# A minibinder for the ribonuclease P protein

The target is the protein component of ribonuclease P, the enzyme that trims the 5′ ends of precursor tRNAs. It comes from a bacterium of the Patescibacteria group, and the chain shown may be a single domain.

Target sequence: MLPRKNRVSKKDFPPPHKQGLRVFLQLFSVVVYKNDTCPRVAVVVSKKTAKTAIMRNRIRRRVYSATSSFYTNFAFSATIVFYPKKEVSTVLFSVLKTEIETAFKKAKLL

Starting minibinder, 63 residues: PINFEDYDAYALEYPYGDKIDTYYALAEDGDKYYFKYNDGDNYLFAKISKSTYDKLVEEFLDF

Folding the sequences together gives this model.
């Protein structure tokens, strides 16, 4: 689980006029919003993606765990919102982490 | 054939709630490159050169 300071709360959502950069990968898409505070991550999992709360929480935990090691190496602070596909619940963790690293490099976070 | 959602590599969007007012996308399908624009009233889908694509990626990264 990410530290509380690295999770997005409702009050931390971007202002209405702020653009996001979306990057598309096979396991998820992710939107990056530049901020001036610290790295923050949210994971949005719809019921269409996973029917049960247990499965949705498994996807969230896997994404949070796979992102935390990258924060100290980010080139800029950002609010990062993941939209995972259902396959995130079952792929090898190393595959998920590699896809996340690729997304961060594409967005110039790394 | 191009499917916007399957081949988009980058998009700029205004992500307010569950509504997007304006959507710019760059798509890559092998050696073919595309630009997409949609503001609800105006739609553009255009094949672009690799050099134009690379320039637009740099613009997108300056978000």
């Amino acid at each position: 689980m990410l530290p509380r300071k690295n999770r997005v709360s409702k009050k931390d959502f971007p202002p209405p006029h702020k653009q996001g950069l979306r990057v598309f990968l096979q396991l998820f898409s992710v939107v990056v919003y530049k901020n001036d505070t610290c790295p923050r991550v949210a994971v949005v999992v719809s019921k269409k993606t996973a029917k049960t709360a247990i499965m949705r929480n498994r996807i969230r935990r896997r994404v949070y765990s796979a992102t935390s090691s990258f924060y100290t190496n980010f080139a800029f602070s950002a609010t990062i919102v993941f939209y995972p596909k259902k396959e995130v619940s079952t792929v090898l963790f190393s595959v998920l982490k590699t896809e996340i690293e690729t997304a961060f490099k594409k967005a110039k976070l790394l | 054939p191009i499917n916007f959602e399957d081949y988009d590599a980058y998009a700029l969007e205004y992500p307010y709630g569950d509504k997007i007012d304006t959507y710019y996308a760059l798509a890559e399908d092998g050696d073919k490159y595309y630009f997409k624009y949609n503001d609800g009233d105006n739609y553009l889908f255009a094949k672009i050169s690799k050099s134009t694509y690379d320039k637009l990626v740099e613009e997108f990264l300056d978000f």

The site centres on the target strand running from K18 to F24. It also takes in a second strand (V31 to K34), helix residues K106 and A107, and loop residues including H17, L25 and F76.

In the starting design, the binder's first strand pairs with the target's: binder A9, A11 and E13 form backbone hydrogen bonds with target F24, R22 and G20, respectively. At the binder's C-terminus, F60 and F63 rest on target L21, while L61 meets target A107 and K108.

All structures and outcomes here are computed, so experiments might show different effects on binding. Each design makes one substitution in the binder and is compared with the incumbent, the best design so far.

## 1. F63Q

F63Q scores below the incumbent. The binder's terminal phenylalanine lies against target L21, V32, K34 and F76, and its backbone hydrogen-bonds to K34. With glutamine, the model finds no reliable placement for the binder. A polar amide is probably a poor replacement for an aromatic ring on this largely hydrophobic patch, and F63 stays.

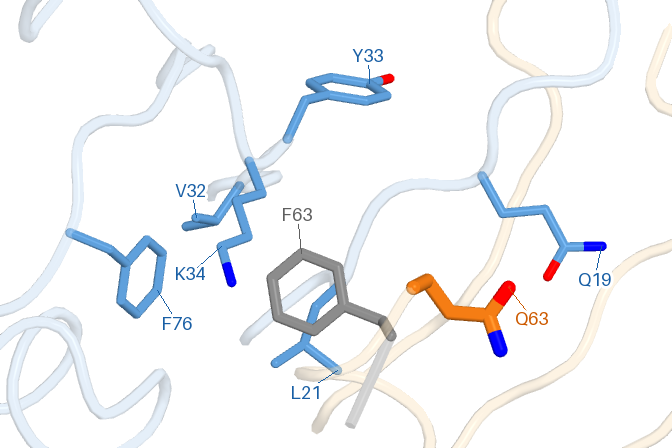
Binder F63Q near target L21, V32, K34 and F76, with the old side chain gray, the new one orange and target residues blue. Each close-up shows one of several predicted models, with close polar atoms joined by dashes; the text counts only contacts that most of the models share.

## 2. D8L

D8L comes out far behind in the prediction. Binder D8 sits in the loop leading into the first strand and touches target F24. Leucine might seem a natural partner for that ring, yet the variant has no dependable binding arrangement. The contacts do not explain this, though the loop may need a polar or charged residue here.

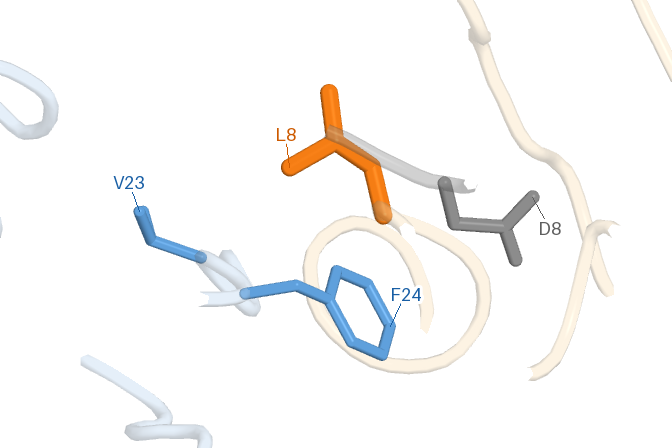
Binder D8L, laid onto the earlier design's pose, beside target V23 and F24.

## 3. A11D

A11D is predicted to destabilize the complex greatly. Binder A11, in the middle of the paired strand, bonds through its backbone to target R22 and sets its methyl group against F24. Aspartate could in principle attract R22, but the model cannot settle on a complex. A charge next to the aromatic ring may be costly, and aspartate is also a weak strand former.

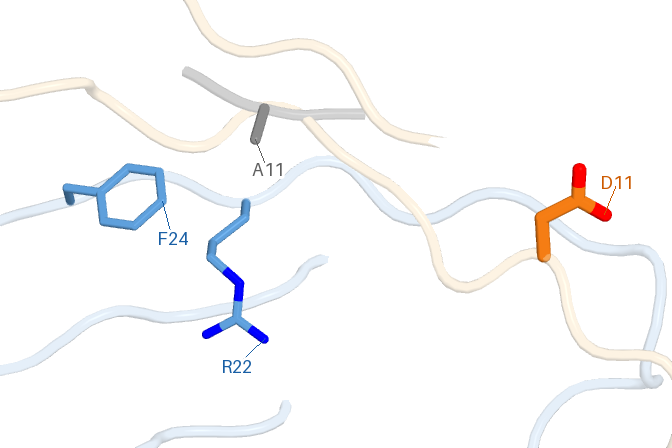
Binder A11D, laid onto the earlier design's pose, with target R22 and F24.

## 4. A11V

With A11V, predicted affinity decreases. Valine is nonpolar and usually suits strands, but the binder's position becomes uncertain. Its branched side chain may crowd the space beside target F24 and R22 that alanine's methyl group occupies. Alanine is retained.

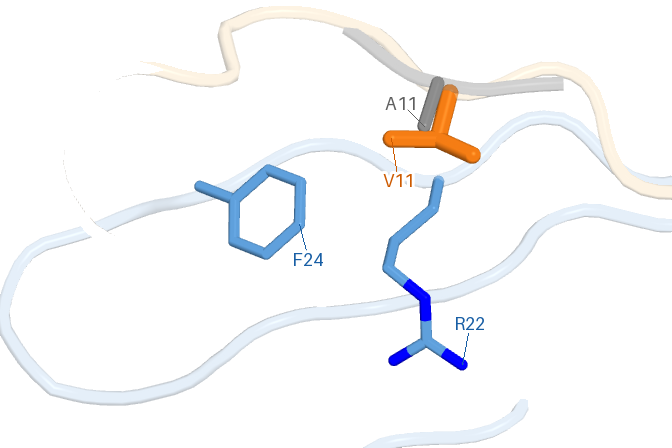
Binder A11V next to target R22 and F24.

## 5. A9G

A9G scores far above the incumbent. At the start of the binder's strand, glycine keeps the backbone hydrogen bond that alanine makes with target F24. The contacts change nearby, where binder E5 now lies against F24 and D8 eases away from it. Removing the methyl group may give the ring more room, or let the backbone adopt a more favorable shape. G9 is carried forward.

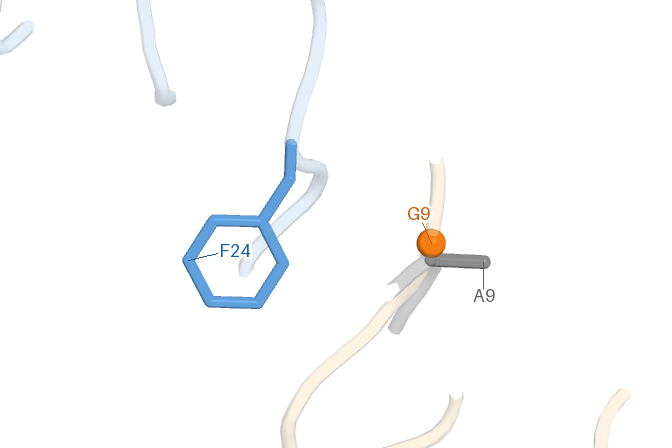
Binder A9G alongside target F24.

## 6. P15R

P15R comes out ahead in the prediction. Binder P15, toward the far end of the strand, only brushes target H17 and K18. Arginine forms backbone hydrogen bonds with both and contacts target P14, although binder L12 loses its contact with target Q19.

Proline has no backbone NH to donate, so replacing it plausibly extends the strand pairing. The gain may therefore owe as much to the backbone as to the arginine side chain. R15 joins G9 in the incumbent.

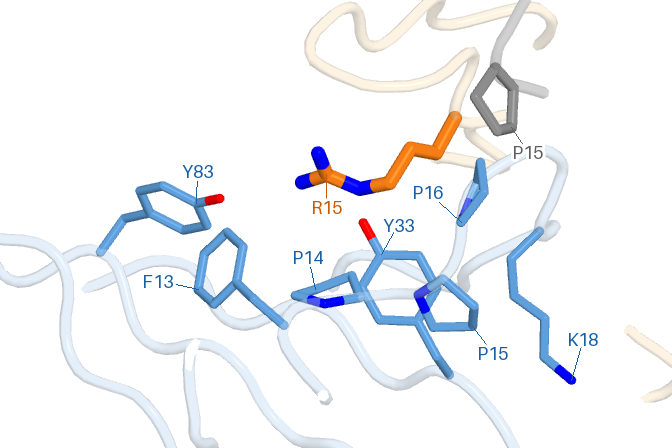
Binder P15R among target residues including P14, P16, K18 and Y33.

## 7. Y10Q

Y10Q makes the binder much less likely to bind, by the model. In the incumbent, this strand tyrosine spans target L21, V23 and K106, while the glutamine variant cannot be placed with confidence. The broad ring probably covers the two aliphatic side chains and the lysine's hydrocarbon stem in a way that a flexible amide cannot.

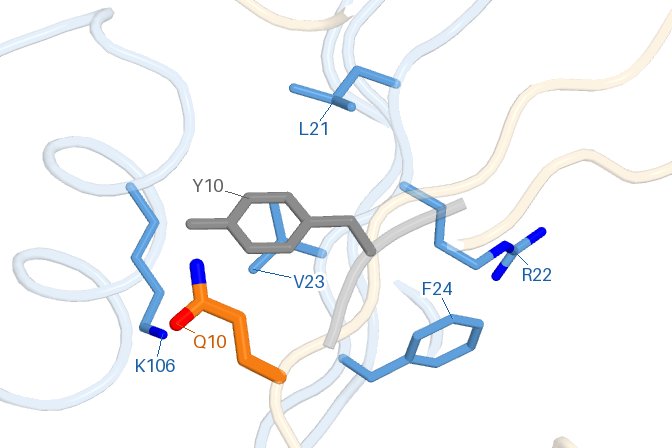
Binder Y10Q, laid onto the earlier design's pose, near target L21, V23 and K106.

## 8. E5I

For E5I, the score falls below the incumbent's. Binder E5, in the N-terminal loop, now only skims target F24 and K85. Isoleucine makes a backbone hydrogen bond to K85, but the design is no better for it. Losing a negative charge near that lysine may outweigh the new bond, although the glutamate shows no salt bridge.

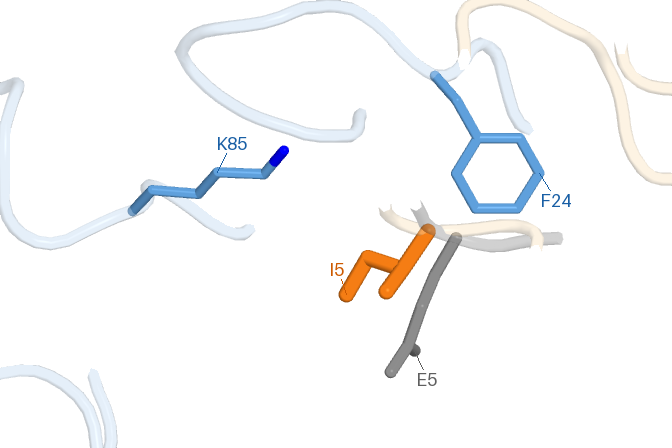
Binder E5I with target F24 and K85.

## 9. D8E

D8E leaves predicted affinity about the same. By this stage, binder D8 makes only glancing contact with target F24, L25 and Q26. The longer glutamate reaches L25 and rests against it, with no evident benefit. Its tolerance, unlike leucine's, suggests that acidic or polar character matters more here than length. The incumbent keeps D8.

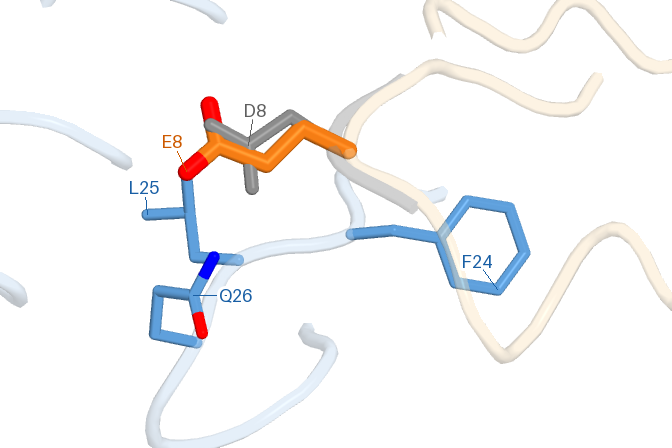
Binder D8E beside target F24, L25 and Q26.

## 10. A11L

A11L is predicted to be strongly destabilizing. Alanine's backbone bond to target R22 and its contact with F24 give way to a complex the model cannot define. As with valine, extra nonpolar bulk does not help, perhaps because there is too little room for it while the strands remain paired.

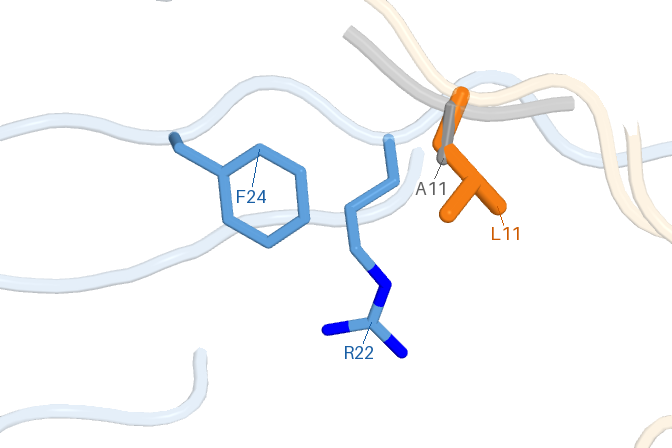
Binder A11L close to target R22 and F24.

## 11. Y14N

Y14N increases predicted affinity. In the incumbent, this strand tyrosine leans on target Q19. Asparagine preserves the contact and adds a hydrogen bond to Q19, while binder L12 regains its own contact with that residue. A compact amide, able to donate and accept hydrogen bonds, seems to suit the polar glutamine better than a large ring does. N14 is carried forward with G9 and R15.

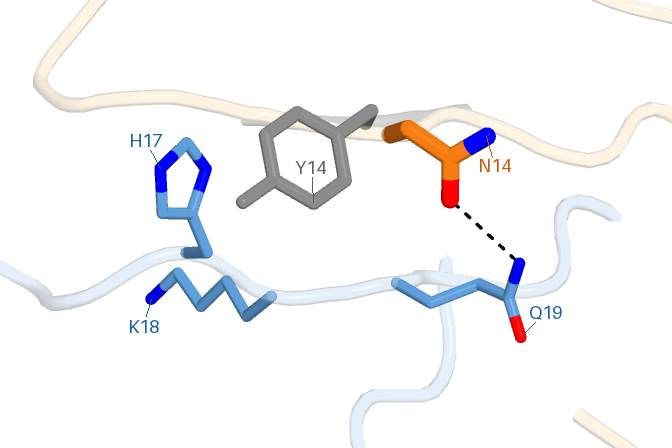
Binder Y14N near target H17, K18 and Q19.

## 12. A11M

A11M scores far below the incumbent. Methionine retains the backbone bond to target R22 and touches both R22 and F24, and binder Y10 picks up contact with target L21. However, binder E13 no longer packs against R22, nor N14 against target Q19. The long side chain appears to fit only by disturbing its neighbors along the strand.

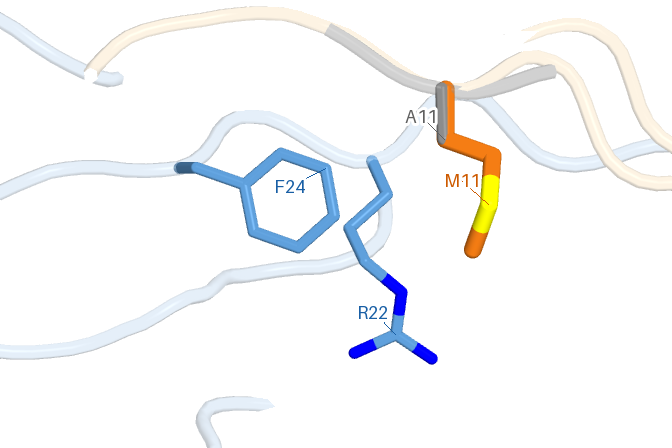
Binder A11M with target R22 and F24.

## 13. A11S

A11S lowers predicted affinity sharply. Serine keeps alanine's backbone bond to target R22 and its contact with F24, but the surroundings shift. Binder D8, Y10 and E13 gain contacts with target L25, L21 and V31, respectively, while binder L12 and N14 stop packing against target Q19.

Serine is small, so bulk alone cannot account for the results at this position. Taken together, they suggest a need for a side chain that is both small and nonpolar.

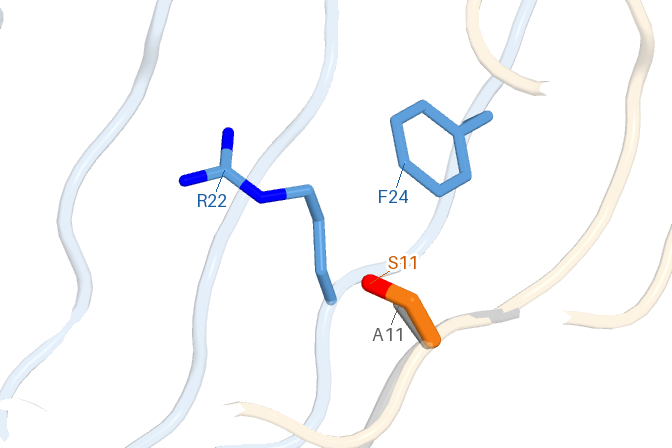
Binder A11S beside target R22 and F24.

## 14. E13R

E13R falls far behind the incumbent in the prediction. This strand glutamate bonds to the backbone of target G20, lies along R22 and forms a salt bridge with it. Arginine loses these interactions and merely grazes target Q19 and G20. Binder R15 also loses its backbone bond to target K18, though binder Y10 gains contact with target L21. Exchanging attraction to R22 for repulsion probably loosens this end of the strand.

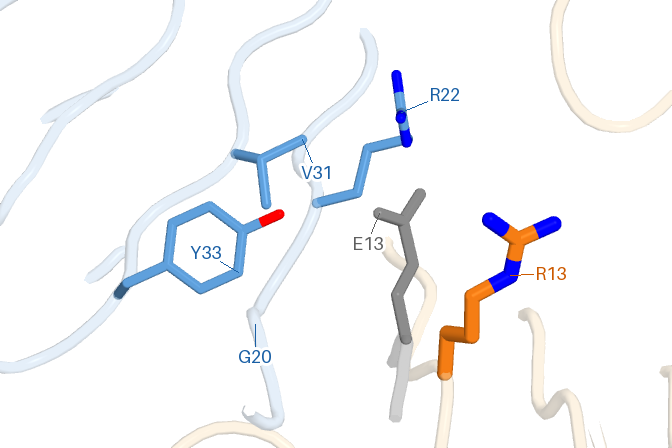
Binder E13R near target G20, R22, V31 and Y33.

## 15. L12Y

With L12Y, the design is far less likely to bind, by the model. Binder L12 sits between the backbone-paired A11 and E13 and rests on target Q19. Tyrosine leaves the binder without a well-defined position. The larger, rigid ring may not fit so close to the paired strands, though no reliable structure confirms this.

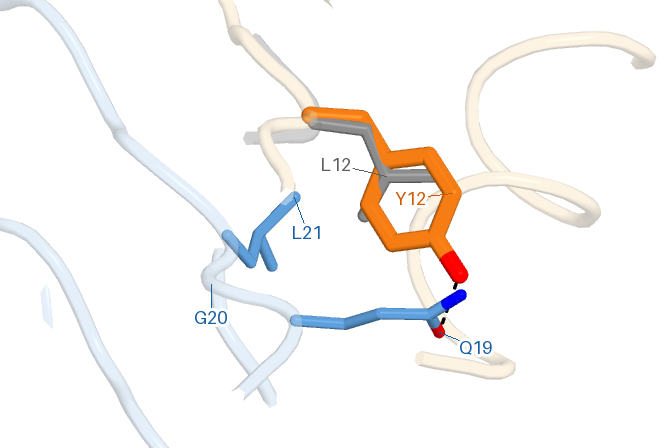
Binder L12Y with target Q19, G20 and L21.

## 16. D8I

D8I brings a large decrease in predicted affinity. The loop aspartate lightly touches target F24, L25 and Q26, and the isoleucine variant yields no trustworthy complex. Such light contacts do not explain the loss. Since leucine also does badly and glutamate is tolerated, an acidic residue may help shape the loop or complement this lysine-rich target.

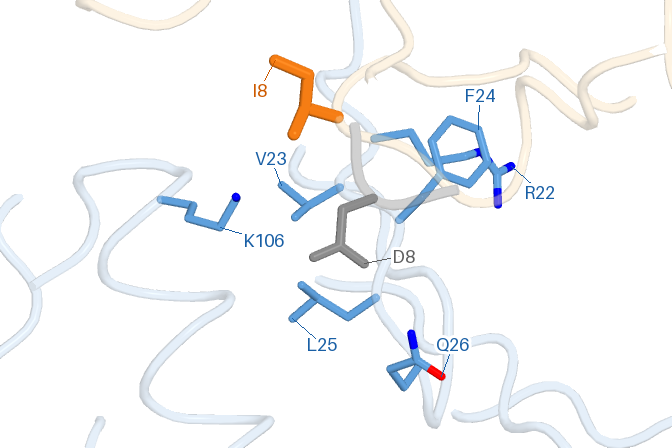
Binder D8I, laid onto the earlier design's pose, near target F24, L25 and Q26.

## The best design

The best design is A9G+Y14N+P15R, which scores far above the starting binder and has a confidently modelled interface.

Final sequence: PINFEDYDGYALENRYGDKIDTYYALAEDGDKYYFKYNDGDNYLFAKISKSTYDKLVEEFLDF

In this complex, binder R15 keeps its backbone bond to target K18, packs against K18 and Y33, and hydrogen-bonds to Y33, despite lying near the like-charged R22. Binder Y16 rests on target H17.

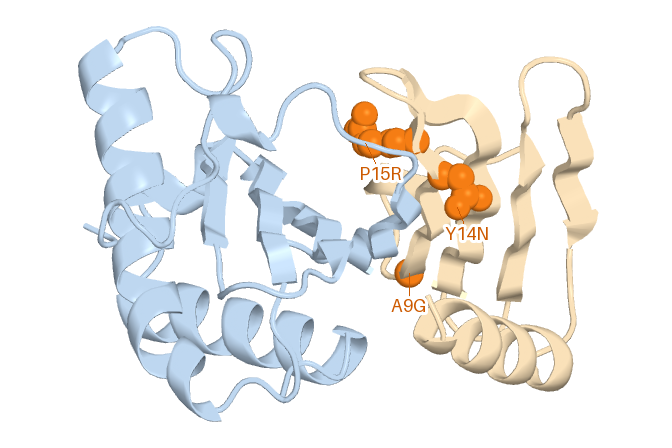
The whole final complex, with the target pale blue, the binder pale orange and the side chains that differ from the start as orange spheres.

## What the target wants from a binder

The predictions favor a binder strand that pairs with the target backbone at F24, R22, G20 and K18, through binder positions 9, 11, 13 and 15. Glycine is preferred to alanine at 9, and alanine to every alternative tried at 11. Glutamate at 13 complements target R22. Arginine outperforms proline at 15, probably in part by supplying a backbone NH.

Between these positions, the model favors leucine at 12 and asparagine at 14, both against target Q19. Aromatic residues at 10 and 63 cover the hydrophobic surface around target V23, L21, V32 and F76. Binder F60 and L61 add contacts, but their importance is untested.

The predictions argue against larger or polar side chains at 11, a positive charge at 13, tyrosine at 12, and glutamine in place of the rings at 10 and 63. In the N-terminal loop, they favor keeping the acidic residues at 5 and 8 over aliphatic replacements, even with target F24 close by.